# Antibody recognition of a bacterial helix-turn-helix domain

The target was a helix-turn-helix domain-containing protein from Actinomycetes, possibly one domain of a longer chain. Such folds commonly bind DNA. The binder was an antibody Fv, a heavy-chain and a light-chain variable domain, whose residues are numbered sequentially along each chain as shown.

Target sequence: MSEAADRNPRVRLTSSSETGRAALATTDAAYYIGLAPATLKKWRVTGDGPPYVKIGTRIVYLVEDLHAWLLAHRIK

Starting design: VH: EVQLEESGPELVKPGASVKISCKASGYSLTLYYTNWLRQKPGQGLEWIGWVSRTNTGYNEKFKDKATLTADTSSSIVYMHLSSLTSDDNAVYFCTRRFSFSGLDYWGEGTLLTVSS VL: DILMTQTPLSLPVSLGDQASISCRSSQSLLDILGNNLLEWYLQKPGQSPTLLIYKASNRASGVPDRFSGSGSGTDFTLKISRVEAEDLGVYYCFQHVELPPTFGAGTKLEVK

Predicted starting complex, target first:
Amino acid sequence: MSEAADRNPRVRLTSSSETGRAALATTDAAYYIGLAPATLKKWRVTGDGPPYVKIGTRIVYLVEDLHAWLLAHRIK
Amino acid sequence: EVQLEESGPELVKPGASVKISCKASGYSLTLYYTNWLRQKPGQGLEWIGWVSRTNTGYNEKFKDKATLTADTSSSIVYMHLSSLTSDDNAVYFCTRRFSFSGLDYWGEGTLLTVSS
Amino acid sequence: DILMTQTPLSLPVSLGDQASISCRSSQSLLDILGNNLLEWYLQKPGQSPTLLIYKASNRASGVPDRFSGSGSGTDFTLKISRVEAEDLGVYYCFQHVELPPTFGAGTKLEVK
């Protein structure tokens, strides 16, 4: 991310549920889970990554699904 | 308890279509990719495709044969198979995947018999 | 498509023996995260497959520790340290690194 993007609230990953977005586009979703956007794109093809929602031609990831996905990958 | 309950066996004539269901209980369909596979008599396993919400991915071999849909409100996934021939004789399985965790729960399989 | 080659296709054993099953892929099964997306399944006669191993070496929940998976890239092995009657059936390896995901032809584990 550029330094300008780091100062822009729309592109900064927030932990605050009060002001956070409920759905994230691919780039922001990848940032949320700590991976490259290309990884999410490949997983959509193979059916391996976090679930996503398709709205027309747009793809978004629900923040609650990304969080549940991250928690399920914790090693116990 | 996680369960995948498939619809019962089908006996159909060549050229017909069939719709096989897979009812999920004990988990949310929206968080998983429901995968479909088939196994011809005495043979190994072939992957058909996956469905998650309204999104799908298909094995190119089955793209014109199978259509996968999901009704998340009823927790049922469907596979529609068209233009059936005896080459489609097989047991069809639904199973789920959550990321890399493997296909951990499977339906009991639906036997499809296409008789001439 | 990635070709998955299992050897042997038939493996007769005595109960209590160690069994070893090989799976080779025509391409690397490493994903960009460094995981080997290779799984092992057991199918008993008349039943659905059951998951044994995921990511080449991780045992699925409820799978006894006599099952172990190893290997990386293109060569993978499933070992059963002491075969029990409940282990008899057909073993399949499976890759999901690329579309379409593909299975090996299976290895039938059976009593001598």
């Amino acid at each position: 991310m550029s330094e300008a993007a780091d100062r822009n609230p729309r592109v900064r990953l927030t932990s605050s549920s009060e002001t956070g977005r409920a759905a994230l586009a691919t780039t922001d979703a990848a940032y949320y889970i700590g991976l490259a956007p290309a990884t999410l794109k490949k997983w959509r093809v193979t059916g391996d990554g976090p679930p996503y929602v398709k709205i027309g031609t747009r793809i978004v990831y629900l923040v609650e699904d990304l969080h549940a996905w991250l928690l399920a990958h914790r090693i116990k | 308890e996680v369960q995948l309950e498939e619809s019962g066996p089908e006996l159909v004539k060549p050229g017909a279509s069939v719709k096989i269901s897979c009812k999920a209980s004990g988990y949310s369909l929206t968080l998983y990719y429901t995968n479909w596979l088939r196994q011809k008599p005495g043979q190994g396993l072939e992957w058909i495709g996956w469905v998650s919400r309204t999104n799908t991915g298909y094995n190119e071999k089955f793209k014109d044969k199978a259509t996968l849909t999901a009704d998340t409100s009823s927790s049922i996934v469907y596979m529609h198979l068209s233009s059936l021939t005896s080459d489609d004789n097989a047991v069809y399985f639904c199973t789920r995947r959550f990321s890399f965790s493997g296909l951990d729960y499977w339906g009991e399989g639906t036997l499809l018999t296409v008789s001439s | 498509d990635i070709l998955m080659t299992q050897t042997p296709l038939s493996l007769p054993v005595s109960l209590g023996d160690q069994a070893s099953i090989s799976c080779r892929s025509s391409q690397s099964l490493l994903d960009i995260l460094g995981n080997n997306l290779l799984e092992w399944y057991l199918q008993k006669p008349g039943q659905s497959p059951t998951l044994l191993i995921y990511k080449a070496s991780n045992r699925a929940s409820g799978v006894p520790d006599r099952f172990s998976g190893s290997g990386s890239g293109t060569d993978f092995t499933l070992k059963i340290s002491r075969v029990e009657a409940e282990d008899l059936g057909v073993y399949y390896c499976f890759q999901h690194v690329e579309l379409p995901p593909t299975f090996g032809a299976g290895t039938k584990l059976e009593v001598k």

The target site considered here lay mainly on two helical stretches, Thr39 to Thr46 and Asp65 to His73, joined by the loop from Gly47 to Tyr52 and the short strand at Val53 and Lys54. It offered two tryptophans (Trp43 and Trp69), acidic groups at Asp48 and Asp65, and basic ones at Lys42 and Arg44. All structures and rankings below were computed, not measured, and whether any design truly binds is unknown. For the starting design, the first parent, the model could not settle on a trustworthy placement against the target.

## The heavy-chain H1 and H2 loops

The first design carried heavy-chain R53L, in CDR-H2. Affinity after R53L was predicted to stand below that of the parent, which was kept. Leucine retained some bulk but gave up the positive charge, a plausible cost. Neither version was placed reliably, so no contact could confirm this.

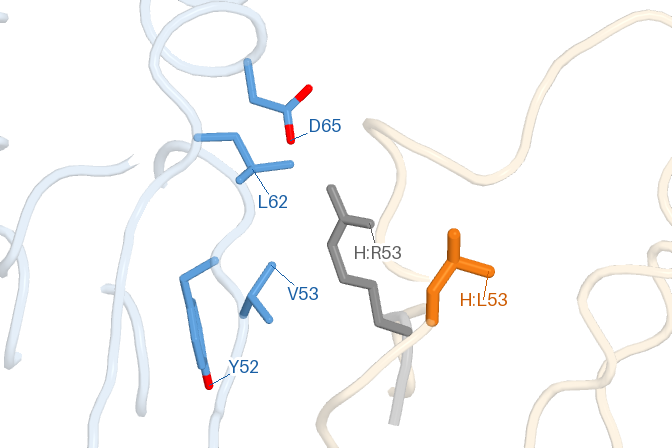
Heavy-chain R53L, with the old side chain in gray, the new one in orange, and target residues Tyr52, Val53, Leu62 and Asp65 in blue. Each close-up shows one of several predicted models, with close polar atoms joined by dashes; the description keeps to bonds found in a majority of the models.

The next design combined three heavy-chain edits: L31F and Y33E in CDR-H1, and S99F in CDR-H3. Under the triple variant, interaction with the target was predicted to be disfavoured, and the parent stayed in place. Y33E exchanged an aromatic ring for a negative charge, which may have hurt, but the edits came together and the modelled contacts were too uncertain to divide the blame.

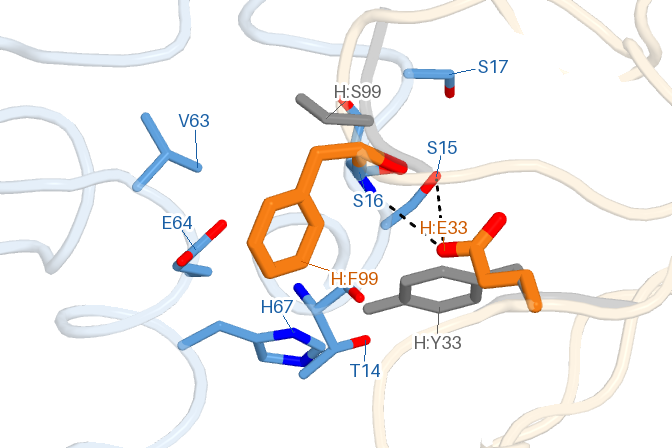
Heavy-chain S99F and Y33E, with the old binder laid onto the new pose, near target residues Thr14 to Ser17, Val63, Glu64 and His67.

Heavy-chain Y33S then tested the same H1 position alone. The model suggested that Y33S left affinity for the target lower than before, so the parent was unchanged. Serine kept a hydroxyl but lost the aromatic ring, which suggests that the ring itself mattered. Again, there was no dependable interface in which to see how.

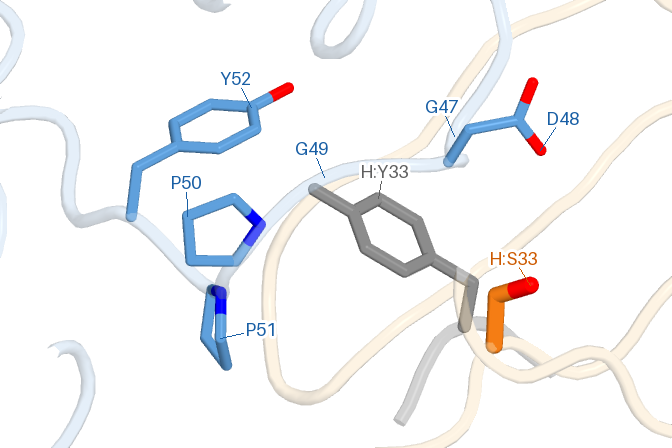
Heavy-chain Y33S, with target residues Gly47 to Tyr52.

## The heavy-chain H3 loop

Heavy-chain R97S altered the start of the exposed part of CDR-H3. Against the target, R97S was predicted to make for a worse binder, and the parent was retained. The edit replaced a long, positively charged side chain with a small neutral one. Loss of charge is a reasonable suspicion, though no reliable contact supported it at this stage.

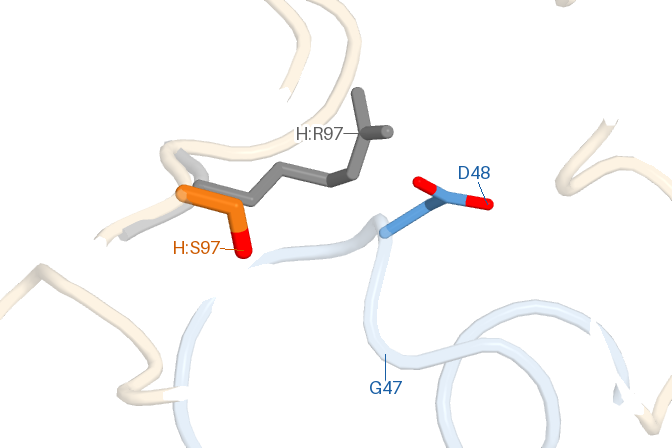
Heavy-chain R97S, with target residues Gly47 and Asp48.

Three heavy-chain H3 edits followed in one design: R97Y, S99L and F100Y. The predicted affinity of this variant, set against the parent, came out behind, and the parent remained. R97Y also removed the arginine's charge, in line with the previous result, but the other two edits could have contributed. The contacts could not separate them.

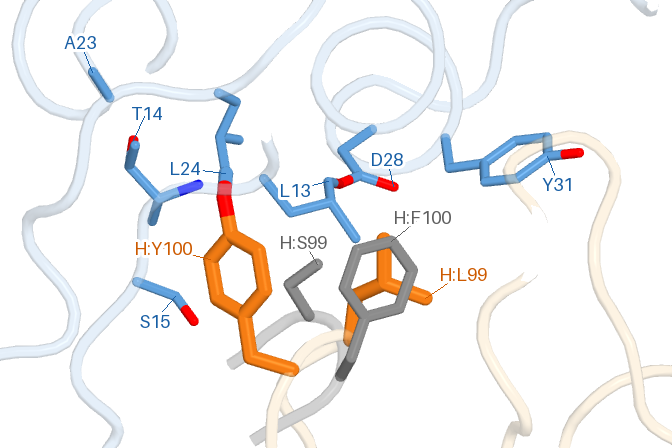
Heavy-chain S99L and F100Y, with the old binder laid onto the new pose, near target residues Leu13 to Ser15, Ala23, Leu24, Asp28 and Tyr31.

## Return to the H1 and H2 surface

The next design joined heavy-chain L31F and Y33E in CDR-H1 with R53Y in CDR-H2. Affinity after these edits was predicted to stand below that of the parent, which was not replaced. Position 33 again lost its aromatic ring and position 53 its positive charge. Either change may have mattered, but no trustworthy pose showed which.

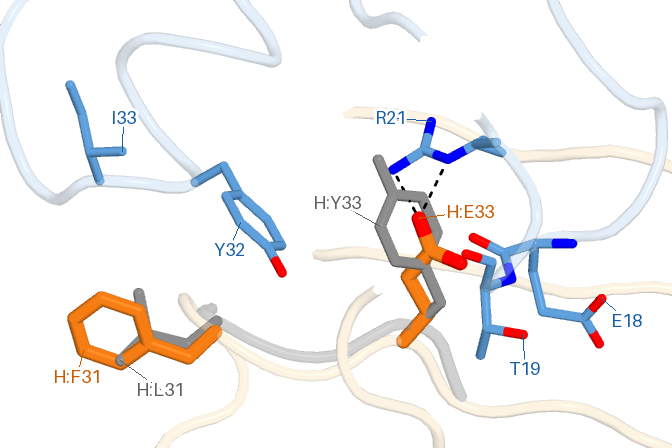
Heavy-chain Y33E and L31F, with the old binder laid onto the new pose, near target residues Glu18, Thr19, Arg21, Tyr32 and Ile33.

Heavy-chain R53A trimmed the H2 arginine to a methyl group. Under the R53A variant, interaction with the target was predicted to be disfavoured, and the parent carried on. Alanine, like leucine before it, was neutral, so the missing charge remained the simplest inference. The contacts themselves were still unresolved.

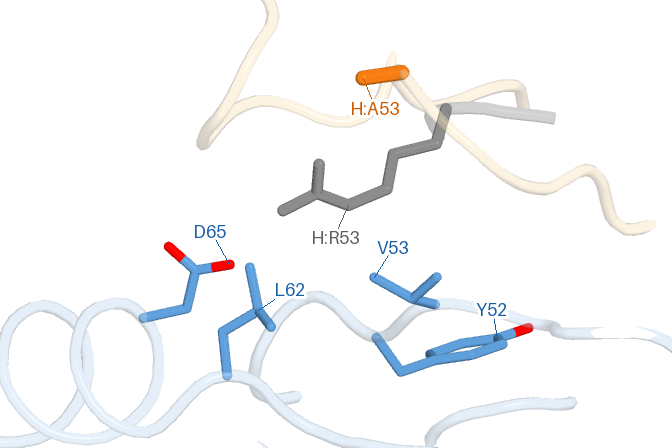
Heavy-chain R53A, with target residues Tyr52, Val53, Leu62 and Asp65.

Heavy-chain W50F changed the tryptophan at the base of CDR-H2. The model suggested that W50F left affinity for the target lower than before, and the parent stood. Phenylalanine is aromatic but smaller, and it lacks the indole's ability to form a hydrogen bond. Either difference could have mattered; the uncertain pose did not say.

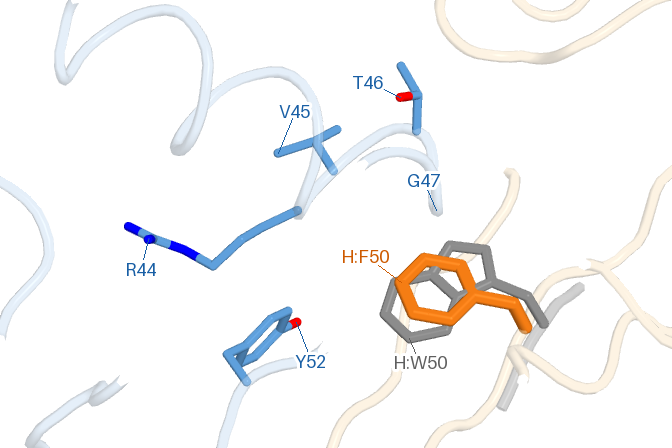
Heavy-chain W50F, with target residues Arg44 to Gly47 and Tyr52.

Heavy-chain S52N put an amide in place of a small hydroxyl, also in CDR-H2. Against the target, S52N was predicted to make for a far better binder, and it became the new parent. The model now settled on a defined interface, in which Asn52 only grazed target Pro51. The larger side chain may have helped it reach that proline, but so slight a contact does not explain so large a gain.

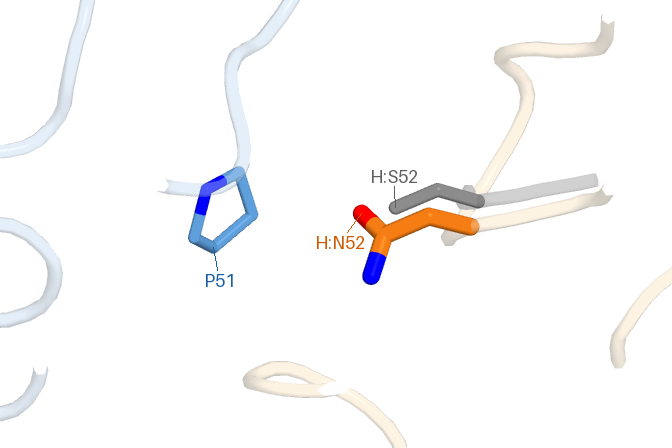
Heavy-chain S52N, with target residue Pro51.

## The framework of contacts around H2 and the light chain

With a pose in hand, the next design combined heavy-chain T30P in CDR-H1, heavy-chain R53V in CDR-H2 and light-chain L99F in CDR-L3. Its predicted affinity, set against the parent, came out behind, so the S52N design was kept. In the parent, heavy-chain Arg53 formed a salt bridge with target Asp65; Val53 had no steady partner. Losing that charge pairing probably contributed, although heavy-chain Ser99 also lost a hydrogen bond to the backbone of target Asp48. Position 30 still brushed Pro51, light-chain residue 99 still rested on target Val45, and light-chain Glu98 gained a salt bridge with target Lys42.

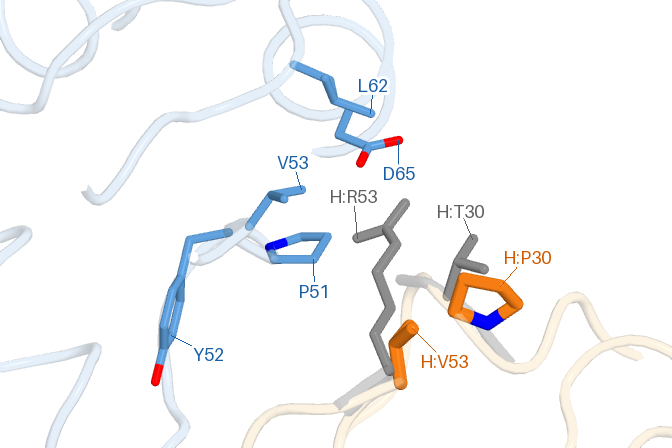
Heavy-chain R53V and T30P, with target residues Pro51, Tyr52, Val53, Leu62 and Asp65.

Heavy-chain W50G removed the H2 tryptophan's side chain altogether. Affinity after W50G was predicted to stand below that of the parent, which was retained. Trp50 had made a hydrogen bond to the backbone of target Val45 and lain against Thr46, Gly47 and Tyr52. Glycine could do neither, and the whole pose shifted: the Arg53 salt bridge disappeared, as did heavy-chain Asn55's hydrogen bond to the backbone of Tyr52. Heavy-chain Tyr33 moved its hydrogen bond from the backbone of Pro50 to that of Val45, apparently without making up the loss.

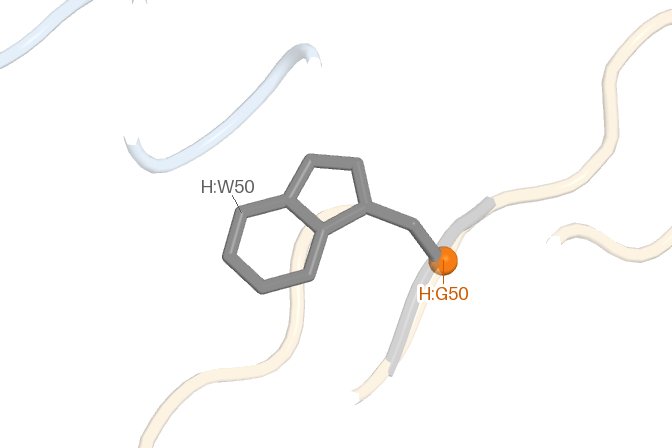
Heavy-chain W50G, with the old binder laid onto the new pose and no target residue close enough to be drawn.

Light-chain L33S altered CDR-L1. Under the L33S variant, interaction with the target was predicted to be disfavoured, leaving the parent in place. Leu33 had rested on target Thr39 and Trp43, whereas Ser33 made a hydrogen bond to Thr39 alone. The polar contact seems not to have repaid the loss of nonpolar surface against the tryptophan.

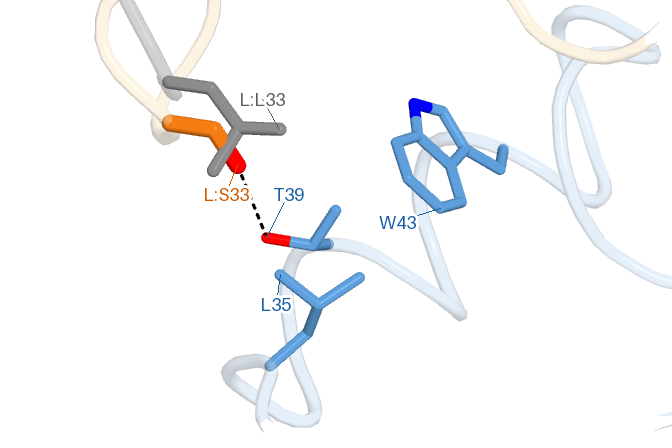
Light-chain L33S, with target residues Leu35, Thr39 and Trp43.

Heavy-chain R53S returned to the H2 arginine. The model suggested that R53S left affinity for the target far lower than before, and the parent was unchanged. Serine is too short and uncharged to replace the salt bridge with Asp65, and the model no longer found a dependable pose. This gave the earlier losses at position 53 a likely common cause.

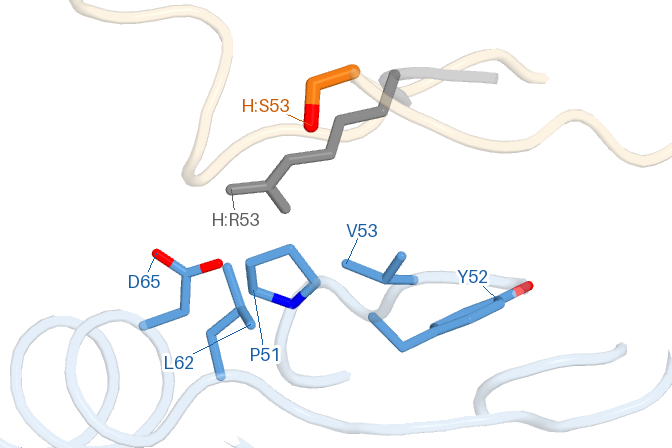
Heavy-chain R53S, with target residues Pro51, Tyr52, Val53, Leu62 and Asp65.

## The H3 tip and its neighbours

The next design brought together heavy-chain F100R and L103M in CDR-H3 and light-chain V97I in CDR-L3. Against the target, the trio was predicted to make for a better binder, and it became the new parent. Phe100 had lain against target Trp43; Arg100 covered Trp43 and Asp48, a broader contact that may have helped. Met103, like Leu103, had no steady contact, and light-chain residue 97 kept its backbone hydrogen bond to Lys42. New contacts also arose from heavy-chain Phe98 to Lys76, light-chain Leu33 to Leu35 and light-chain His96 to Thr46. The gain belongs to the group, not to any one edit.

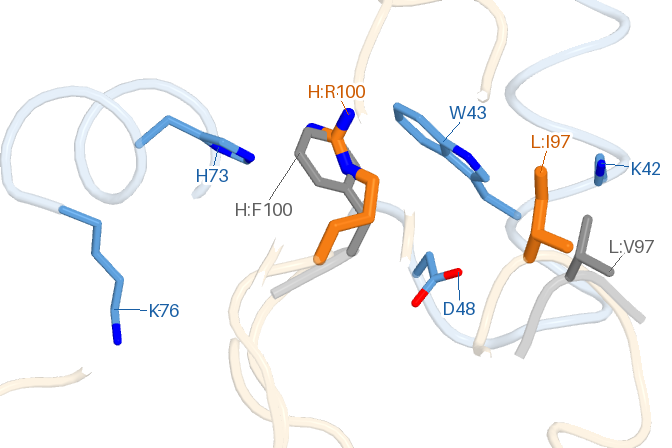
Heavy-chain F100R and light-chain V97I, with target residues Lys42, Trp43, Asp48, His73 and Lys76.

Another combined design carried heavy-chain N52S and R100F with light-chain I97V. Its predicted affinity, set against the parent, came out far behind, so the parent was kept. The dependable pose was lost, and with it the modelled contacts at all three positions. N52S undid an edit that had brought a large gain by itself, which makes it a plausible contributor, but the design did not isolate it.

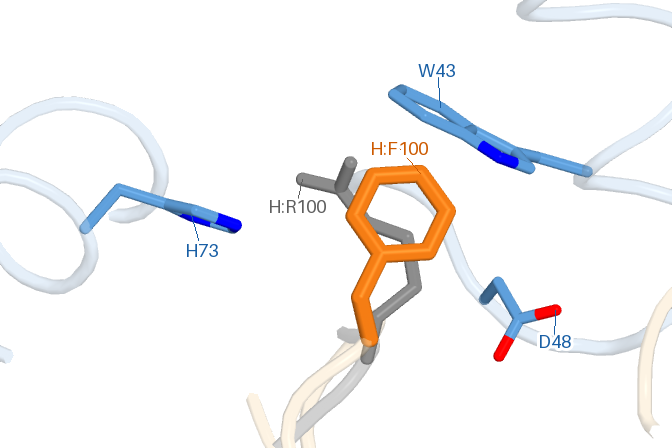
Heavy-chain R100F, with target residues Trp43, Asp48 and His73.

Heavy-chain N52G and F98L were then paired with light-chain L33I. Affinity after these edits was predicted to stand far below that of the parent, which remained. Phe98 had rested on target Trp69, Ala72, His73 and Lys76, and leucine lacks the aromatic ring that suited this surface. N52G also removed a side chain, however, and no reliable pose survived to apportion the loss.

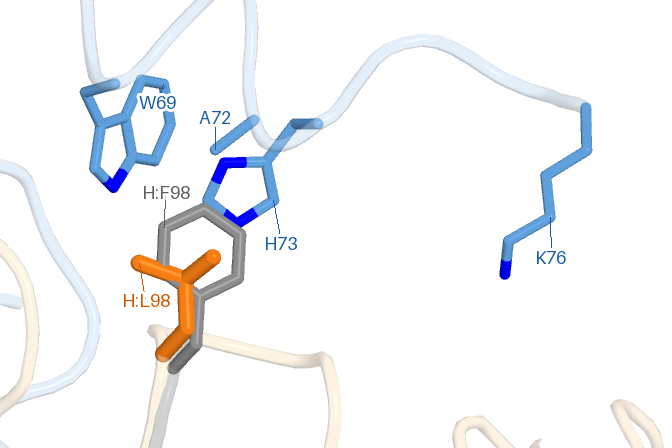
Heavy-chain F98L, with target residues Trp69, Ala72, His73 and Lys76.

Heavy-chain R100L changed the H3 tip alone. Under the R100L variant, interaction with the target was predicted to be favoured, and the edit was carried forward. Leu100 still lay against Trp43 and Asp48, perhaps at less cost than burying a charged group there. Heavy-chain Tyr33 gained contact with Pro50 and heavy-chain Ser99 with His73, while light-chain His96 lost its contact with Thr46.

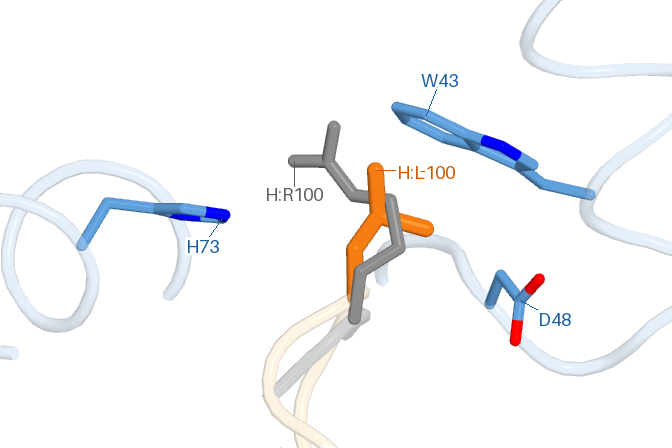
Heavy-chain R100L, with target residues Trp43, Asp48 and His73.

This last design was the overall best, predicted to bind far better than the start. It differed by heavy-chain S52N, F100L and L103M and light-chain V97I.

Final design: VH: EVQLEESGPELVKPGASVKISCKASGYSLTLYYTNWLRQKPGQGLEWIGWVNRTNTGYNEKFKDKATLTADTSSSIVYMHLSSLTSDDNAVYFCTRRFSLSGMDYWGEGTLLTVSS VL: DILMTQTPLSLPVSLGDQASISCRSSQSLLDILGNNLLEWYLQKPGQSPTLLIYKASNRASGVPDRFSGSGSGTDFTLKISRVEAEDLGVYYCFQHIELPPTFGAGTKLEVK

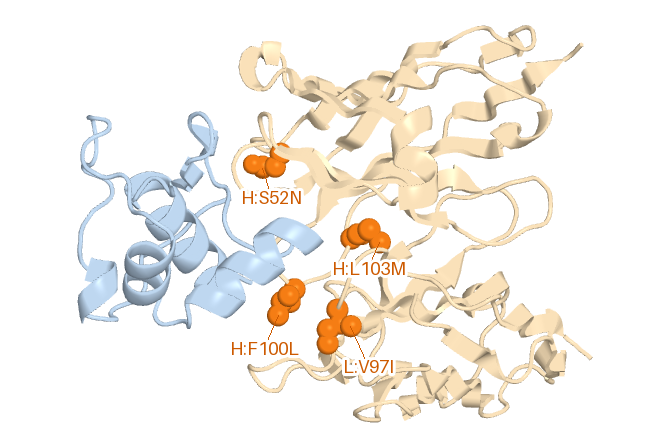
The whole final complex, with the target in pale blue, the binder in pale orange, and the side chains that differ from the start as orange spheres.

## What this target wants from a binder

The predictions favor a long, positively charged side chain at heavy-chain position 53, facing target Asp65. Every neutral replacement ranked lower, including three tested alone before the pose was clear and one after. They also favor tryptophan at heavy-chain position 50, which combines a broad aromatic surface with a hydrogen bond to the backbone of Val45; neither phenylalanine nor glycine sufficed.

At heavy-chain position 33, the predictions favor tyrosine, which lay against Gly47, Pro50 and Pro51 and made a hydrogen bond to the backbone of Pro50. Serine alone ranked lower, as did both combinations containing glutamate. Asparagine is favored at position 52, although its faint contact with Pro51 leaves the reason open.

In CDR-H3, arginine at position 97 formed a salt bridge with Asp48 in the final model, and its neutral replacements ranked lower, one alone and one in company. Leucine is favored over arginine at position 100, against Trp43 and Asp48; the case against phenylalanine there rests only on combined edits. Phe98 is best kept against Trp69, Ala72 and His73, with similar caution.

On the light chain, a nonpolar residue at position 33 suits Leu35 and Trp43. Leucine outranked serine directly, while isoleucine was tried only in company. Position 97 contributed through its backbone, so its side chain offers less certain guidance. Above all, the predictions advise against giving up the charge at heavy-chain position 53 or the indole at position 50.